# Fitting a helical minibinder to a YlxP-like protein

The target, a YlxP-like protein from Bacillota, offers its binder a largely nonpolar surface of β-strands. Side chains such as isoleucine and leucine stand out from a low floor of glycine, alanine and cysteine, and an arginine and glutamates add charge along the border.

Target sequence: MIIGCGRITLYLADGHSLKDKRRVLQSIISRMRSKFNVAVAEIADQDLWQKITLGIAVIGGNSAHAGSQLQAIIDWLEAEPRLRVGEVETEIL

The binder is a 67-residue miniprotein that meets this surface mainly through its second helix, the following loop and its third helix.

Starting sequence: MSREIRRLLRDLERLAPYSLEAWALRYAILKNPPDDEEEIARLMRRVIRRAARRHRRRFGRILRAVQ

All structures and binding effects described here are model predictions, and experiments might show something different. Each step mutates the current lead, the best design so far, and is judged against it.

## Helix 2 on the strands

Step 1 makes the mutation E21P, and the prediction is that binding goes up. Binder E21, near the start of helix 2, rests against target L93 but also brings its negative charge close to target E91. Proline keeps the L93 contact without the charge, and its ring is generally well tolerated in a helix's first turn. Relief of repulsion is the likely benefit. This variant becomes the current lead.

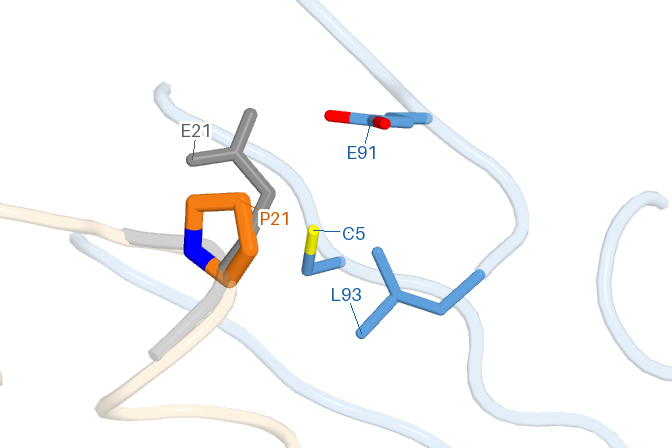
E21P beside target C5, E91 and L93, with the old side chain in gray, the new one in orange and target residues in blue. Here and below, any dashes link polar atoms that lie close in one sampled model; some don't hold up in repeat predictions, and the text doesn't count them.

In step 2, the W23L variant is predicted to underperform the current lead. The broad ring of binder W23 covers target A39, V40, G55 and I56, whereas leucine reaches only I43. The binder shifts, making some new contacts but pulling its A28 off target I3 and its P34 off target M1. Leucine appears too small to cover this patch, and W23 is retained.

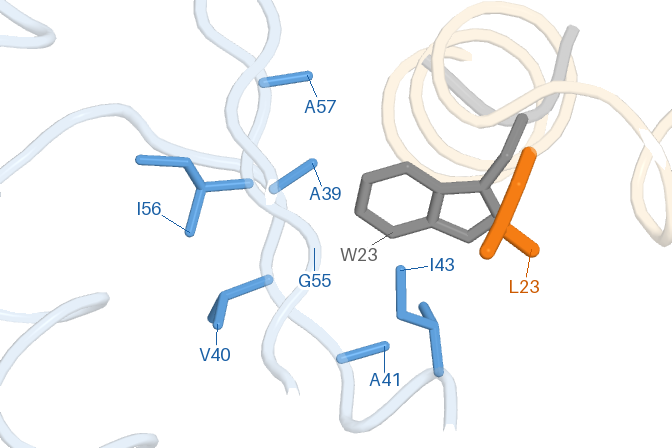
W23L with target A39, V40, I43, G55 and I56.

## Around target I3 and L93

When step 3 introduces L43V, predicted binding declines. Binder L43, on helix 3, only grazes target I3 and L93, and the shorter valine makes no lasting contact. Either that light touch matters or leucine helps position the binder's own helices; the contacts cannot tell these apart. The mutation is dropped.

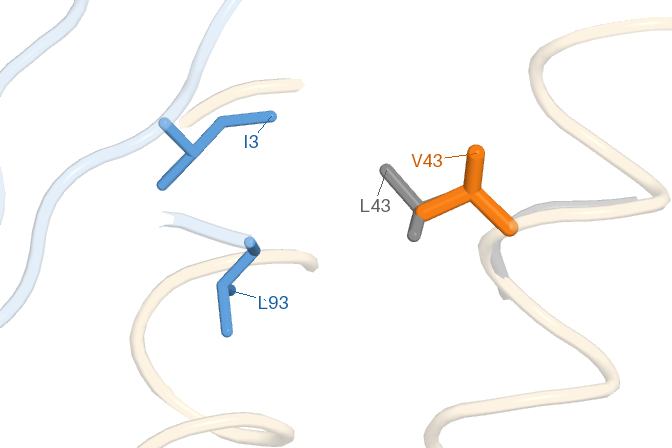
L43V near target I3 and L93.

With L25A, in step 4, modelled binding is essentially unaffected. Binder L25, on helix 2, lies against target I3, while alanine merely brushes I3 and L93. Other binder residues may compensate: L43 settles on target I3, N32 meets I59, and E39 hydrogen-bonds to the backbone of M1. Without a gain, the current lead stands.

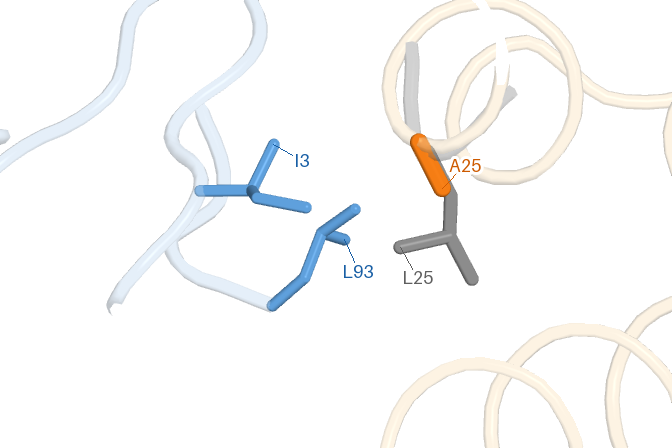
L25A near target I3 and L93.

## Over target G55 and G6

Step 5 tests W23I, which is predicted to be a far worse binder than the current lead. The tryptophan's coverage of target A39, V40, G55 and I56 gives way to a complex with no reliable arrangement. Glycine leaves a strand's backbone exposed, and a flat ring can probably lie across that surface in a way that neither isoleucine nor leucine can. W23 stays.

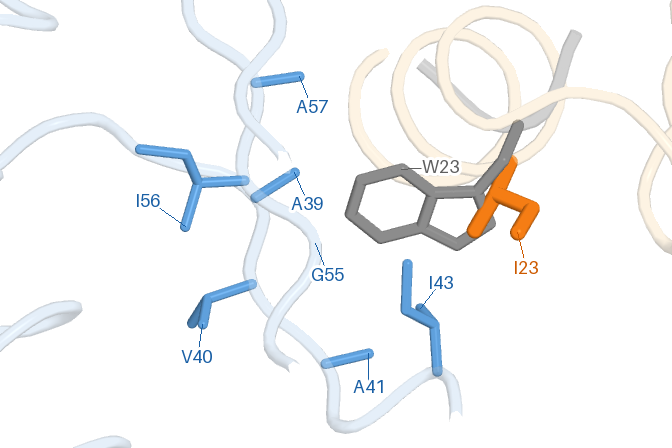
W23I with target A39, V40, G55 and I56.

For L20F, step 6, the computed call is that binding is sharply down. Binder L20, on helix 2, sits over target C5, G6, R7 and G55. Phenylalanine keeps those partners and adds I43, but binder W23 loses its contact with target I56. The new ring may disturb the tryptophan by reaching toward its patch, although the contacts only partly explain so large a loss. Leucine is kept.

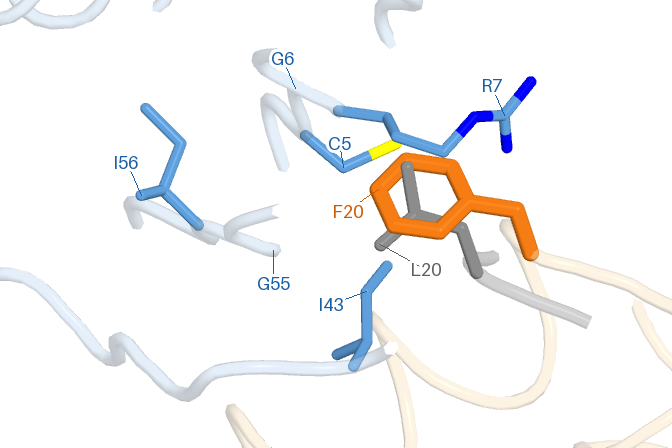
L20F with target C5, G6, R7, I43, G55 and I56.

## Along helix 2 and into the loop

In step 7, the P21E/Y27A/L30E variant outperforms the current lead in predicted binding. Binder E21 again lies against target L93 and near the like-charged E91, which it now touches. Binder Y27 rested on target A39, which alanine hardly reaches, and position 30 has no stable target contact as either residue. Meanwhile, binder W23 trades target A39 for I43, K31 gains target N37, and N32 gains target I59.

Removing the tyrosine may let the helix settle differently, but the individual contributions are not separated here. All three mutations pass into the current lead.

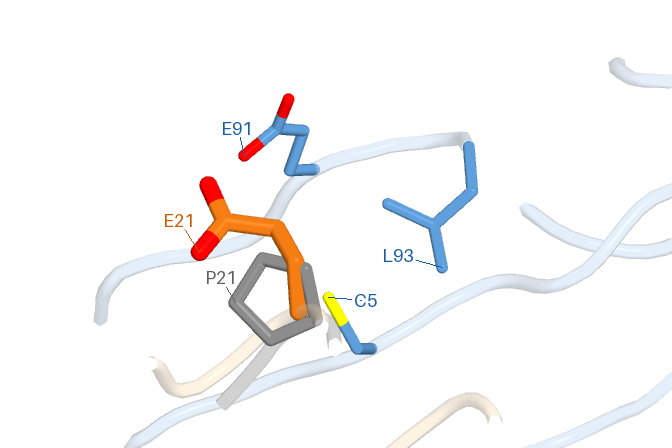
P21E beside target C5, E91 and L93.

When A24F/K31I/E39W is introduced in step 8, expected binding falls steeply. In the current lead, binder A24 sits on target C5, K31 runs along target N37, V38 and A39, and E39 on helix 3 skims target M1. The variant cannot be placed on the target with confidence and is set aside. Crowding at position 24 is plausible, but any of the three mutations could contribute.

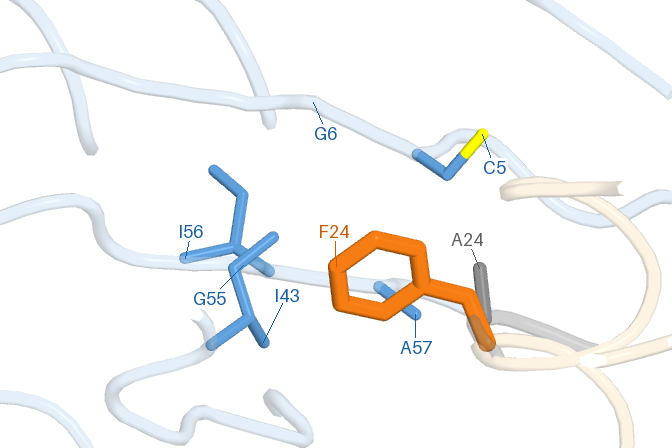
A24F with target C5, G6, G55, I56 and A57.

With R26F/N32G/D35P, in step 9, predicted binding suffers. Binder positions 26 and 35 have no persistent target contact before or after, while glycine at loop position 32 gives up the asparagine's contact with target I59. That loss may matter, as may the effects of glycine and proline on loop shape. No single mutation can be blamed, and none is kept.

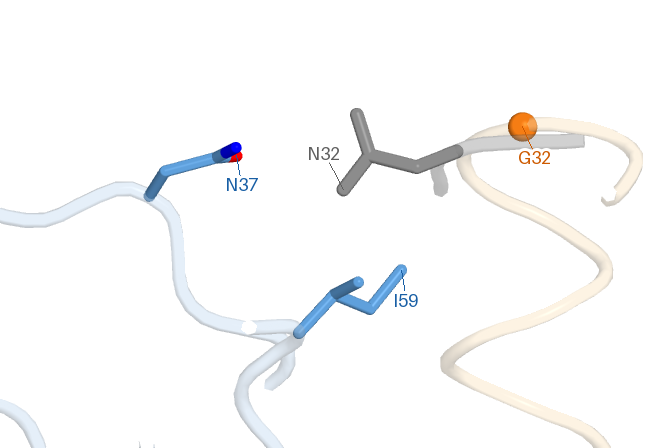
N32G near target N37 and I59.

Step 10 gives the A28L variant, modelled to be about as good a binder as the current lead. Binder A28, on helix 2, touches target I3 and I59, and leucine extends this to A39, A57 and V58. However, binder K31, N32 and P34 lose their respective contacts with target N37, I59 and M1. The gains and losses seem to cancel, and A28 remains.

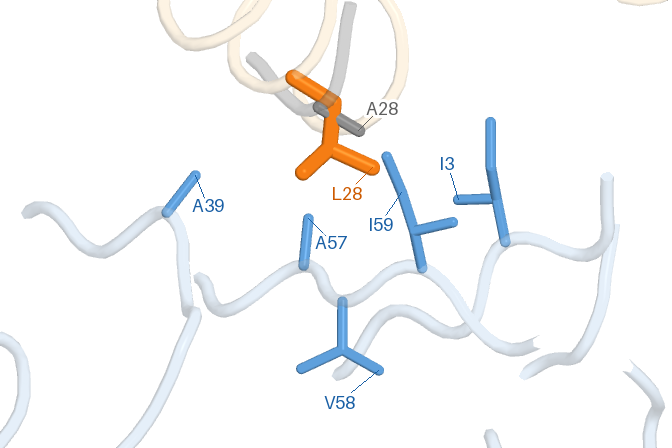
A28L with target I3, A39, A57, V58 and I59.

For K31R, step 11, the prediction is flat. Binder K31, at the end of helix 2, lies along target N37, V38 and A39. Arginine still rests on V38 and A39 and forms hydrogen bonds to N37 and the V38 backbone. Such bonds replace bonds to water, which may explain the lack of a net gain. Lysine is retained.

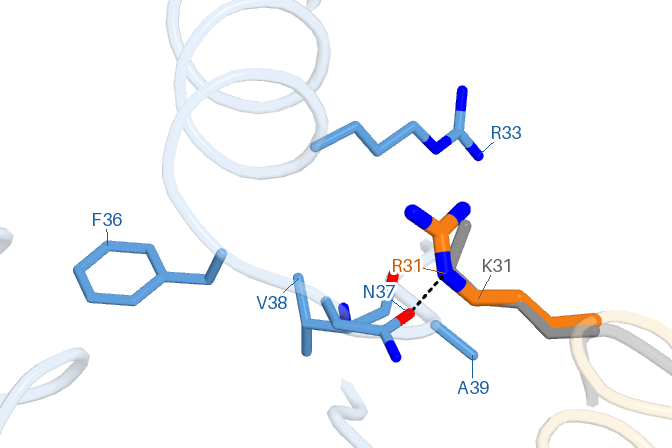
K31R with target N37, V38 and A39.

## Facing target C5, E91 and I59

In step 12, the A24L variant is predicted to fall far short of the current lead. Binder A24 points its methyl group from helix 2 onto target C5, and with leucine there, no dependable complex emerges. This single mutation suggests that the helix lies too close to the strands to admit a large side chain, which could also account for step 8. Alanine stays.

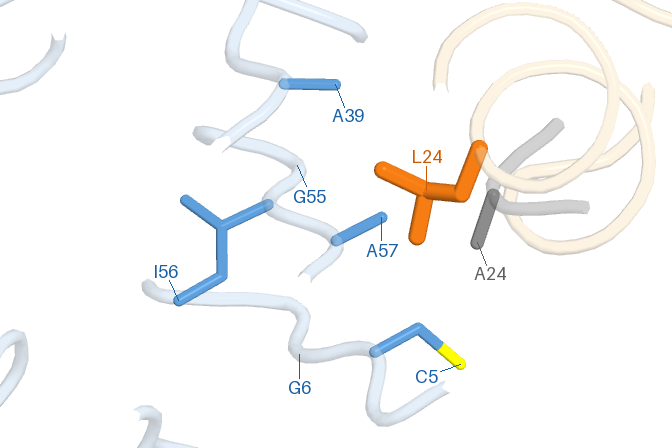
A24L with target C5, G6, G55, I56 and A57.

When step 13 reintroduces E21P, computed binding improves. Binder E21 touches target E91 and L93, and proline keeps only L93, once more removing a close pair of negative charges. Proline is thus preferred in both backgrounds, implying that the gain in step 7 comes from Y27A, L30E or both, in spite of P21E. This variant becomes the current lead.

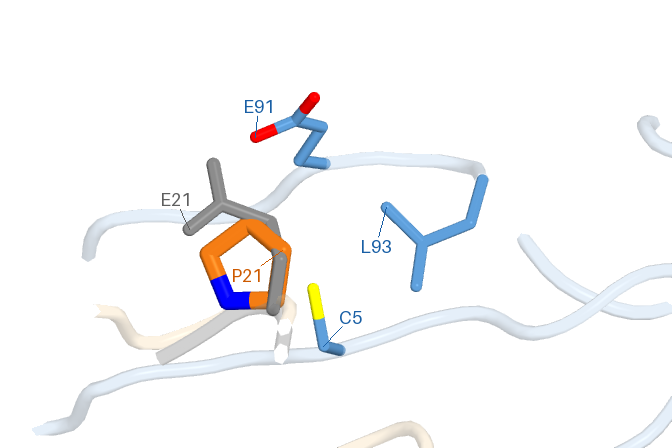
E21P beside target C5, E91 and L93.

As for A28V, in step 14, predicted binding is little changed. Valine preserves the alanine's contacts with target I3 and I59 and adds A57, while binder P34 loses target M1. As with leucine, position 28 seems to have room for a larger nonpolar group without profiting from it. The current lead is unchanged.

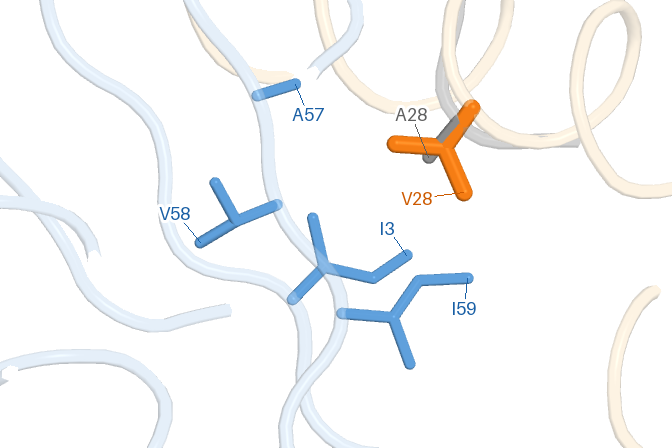
A28V with target I3, A57, V58 and I59.

## Target R7 and the neighboring floor

Step 15 combines S19N/W23Y/R50S, and the variant is expected to bind far worse than the current lead. Binder loop residue 19 loses a glancing contact with target R7. Tyrosine at 23 keeps target I43 and G55 and hydrogen-bonds to the A41 backbone, but no longer covers V40 or I56. On helix 3, serine removes the salt bridge from binder R50 to target E91. The smaller ring and the lost charge pair are both plausible costs, though their shares are unknown. The set is discarded.

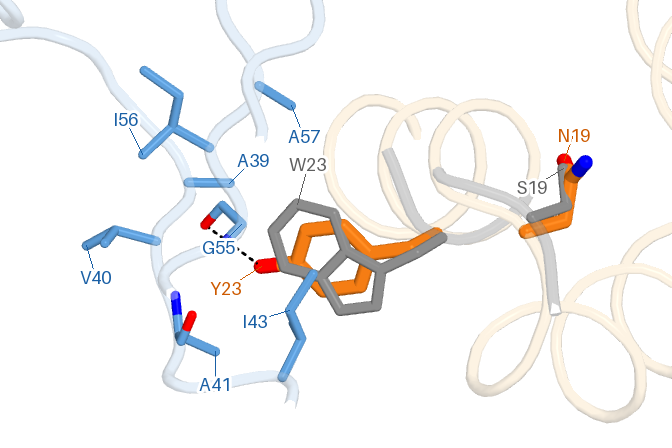
W23Y and S19N, with target V40, A41, I43, G55 and I56.

The prediction for L20E, step 16, is that binding drops greatly. Binder L20 spans target C5, G6 and R7. Glutamate forms a salt bridge with R7 but abandons C5 and G6, while binder L43 gains target L93. The charge pair apparently cannot repay the loss of nonpolar coverage, so L20 is kept.

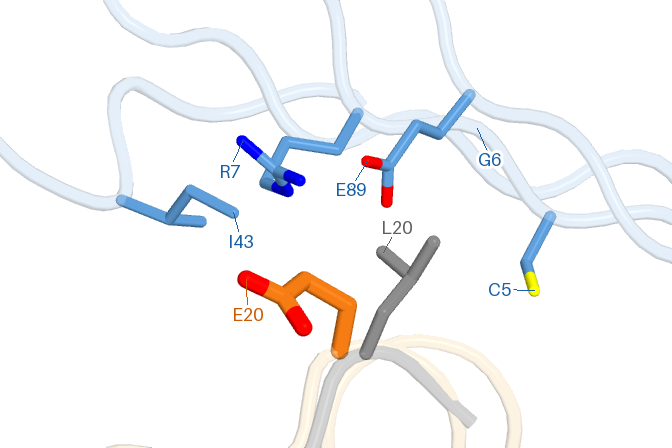
L20E with target C5, G6, R7 and E89.

In step 17, the L20A/L25Y/L43I variant trails the current lead by a wide margin in modelled binding. Before mutation, binder L20 covers target C5, G6 and R7, and binder L25 and L43 lightly touch target I3 and L93. Afterward, no trustworthy binding position is found. Shortening L20 is a reasonable suspect, but the bulky tyrosine and β-branched isoleucine may also disturb packing. None is carried forward.

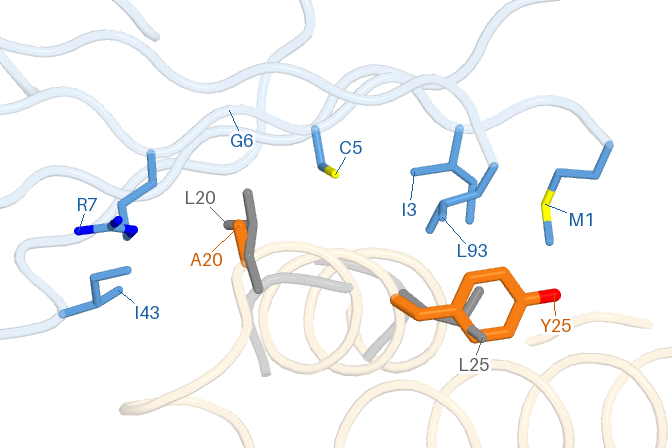
L20A and L25Y with target I3, C5, G6, R7 and L93.

When L20Y is introduced in step 18, predicted binding holds steady. Tyrosine retains target C5, G6 and R7 and reaches E89. Binder P21 moves from target L93 to C5, binder L43 and V47 take up L93, and binder E39 loses its hydrogen bond to the backbone of target M1.

Ring size alone therefore cannot explain step 6. Tyrosine extends toward target E89, where phenylalanine reached I43, and this may spare binder W23. With no net gain, leucine stays.

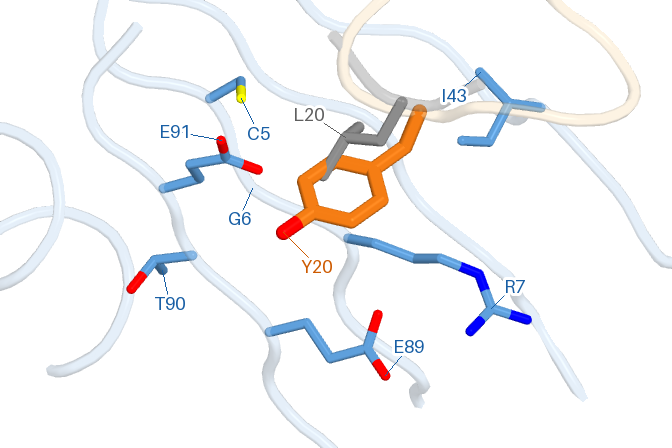
L20Y with target C5, G6, R7, I43 and E89.

With A24Y, in step 19, expected binding suffers severely. Binder A24 fits against target C5, but the tyrosine variant yields no credible bound structure. As with leucine, the likely cause is too much bulk between helix and strands, and the mutation is rejected.

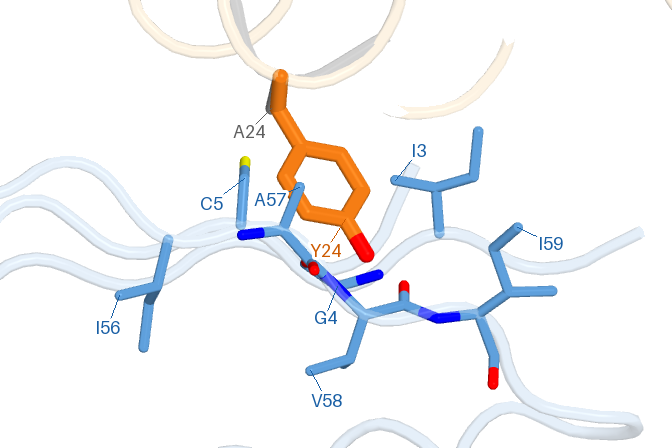
A24Y laid onto the earlier design's pose, with target I3, G4, C5, A57 and I59.

## The interface as a whole

The best design is the lead from step 13, which differs from the start by E21P/Y27A/L30E. It is predicted to bind far better than the starting design, and its interface is modelled with confidence.

Final sequence: MSREIRRLLRDLERLAPYSLPAWALRAAIEKNPPDDEEEIARLMRRVIRRAARRHRRRFGRILRAVQ

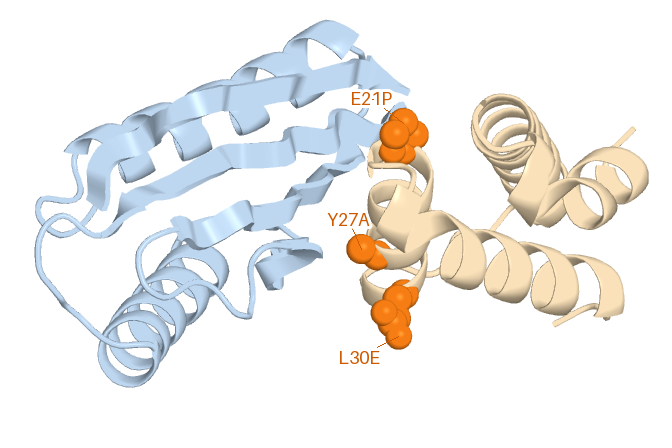
The whole final complex, with the target in pale blue, the binder in pale orange and the side chains that differ from the start as orange spheres.

The predictions favor a helix lying close against the strands, carried by binder positions 20, 23 and 24. Position 23 does best as tryptophan, spread over target V40, A41, I43, G55 and I56. Position 24 favors a small alanine against target C5. Position 20 suits leucine over target C5, G6 and R7, with tyrosine a comparable alternative.

Around this core, the predictions prefer proline to glutamate at binder position 21, near target E91, and favor A27 and E30, which are tested only together. Position 28 accepts alanine, valine or leucine, position 31 lysine or arginine, and position 25 leucine or alanine. The favored design also keeps binder N32 on target I59, binder P34, E39 and I40 at target M1, and binder R50 paired with target E91, though their separate contributions are unmeasured.

The changes to avoid, according to the predictions, are bulk at binder position 24, leucine or isoleucine at 23, glutamate or phenylalanine at 20, and valine at 43. An added contact or salt bridge offers little expected benefit when it comes at the expense of close nonpolar coverage of the strands.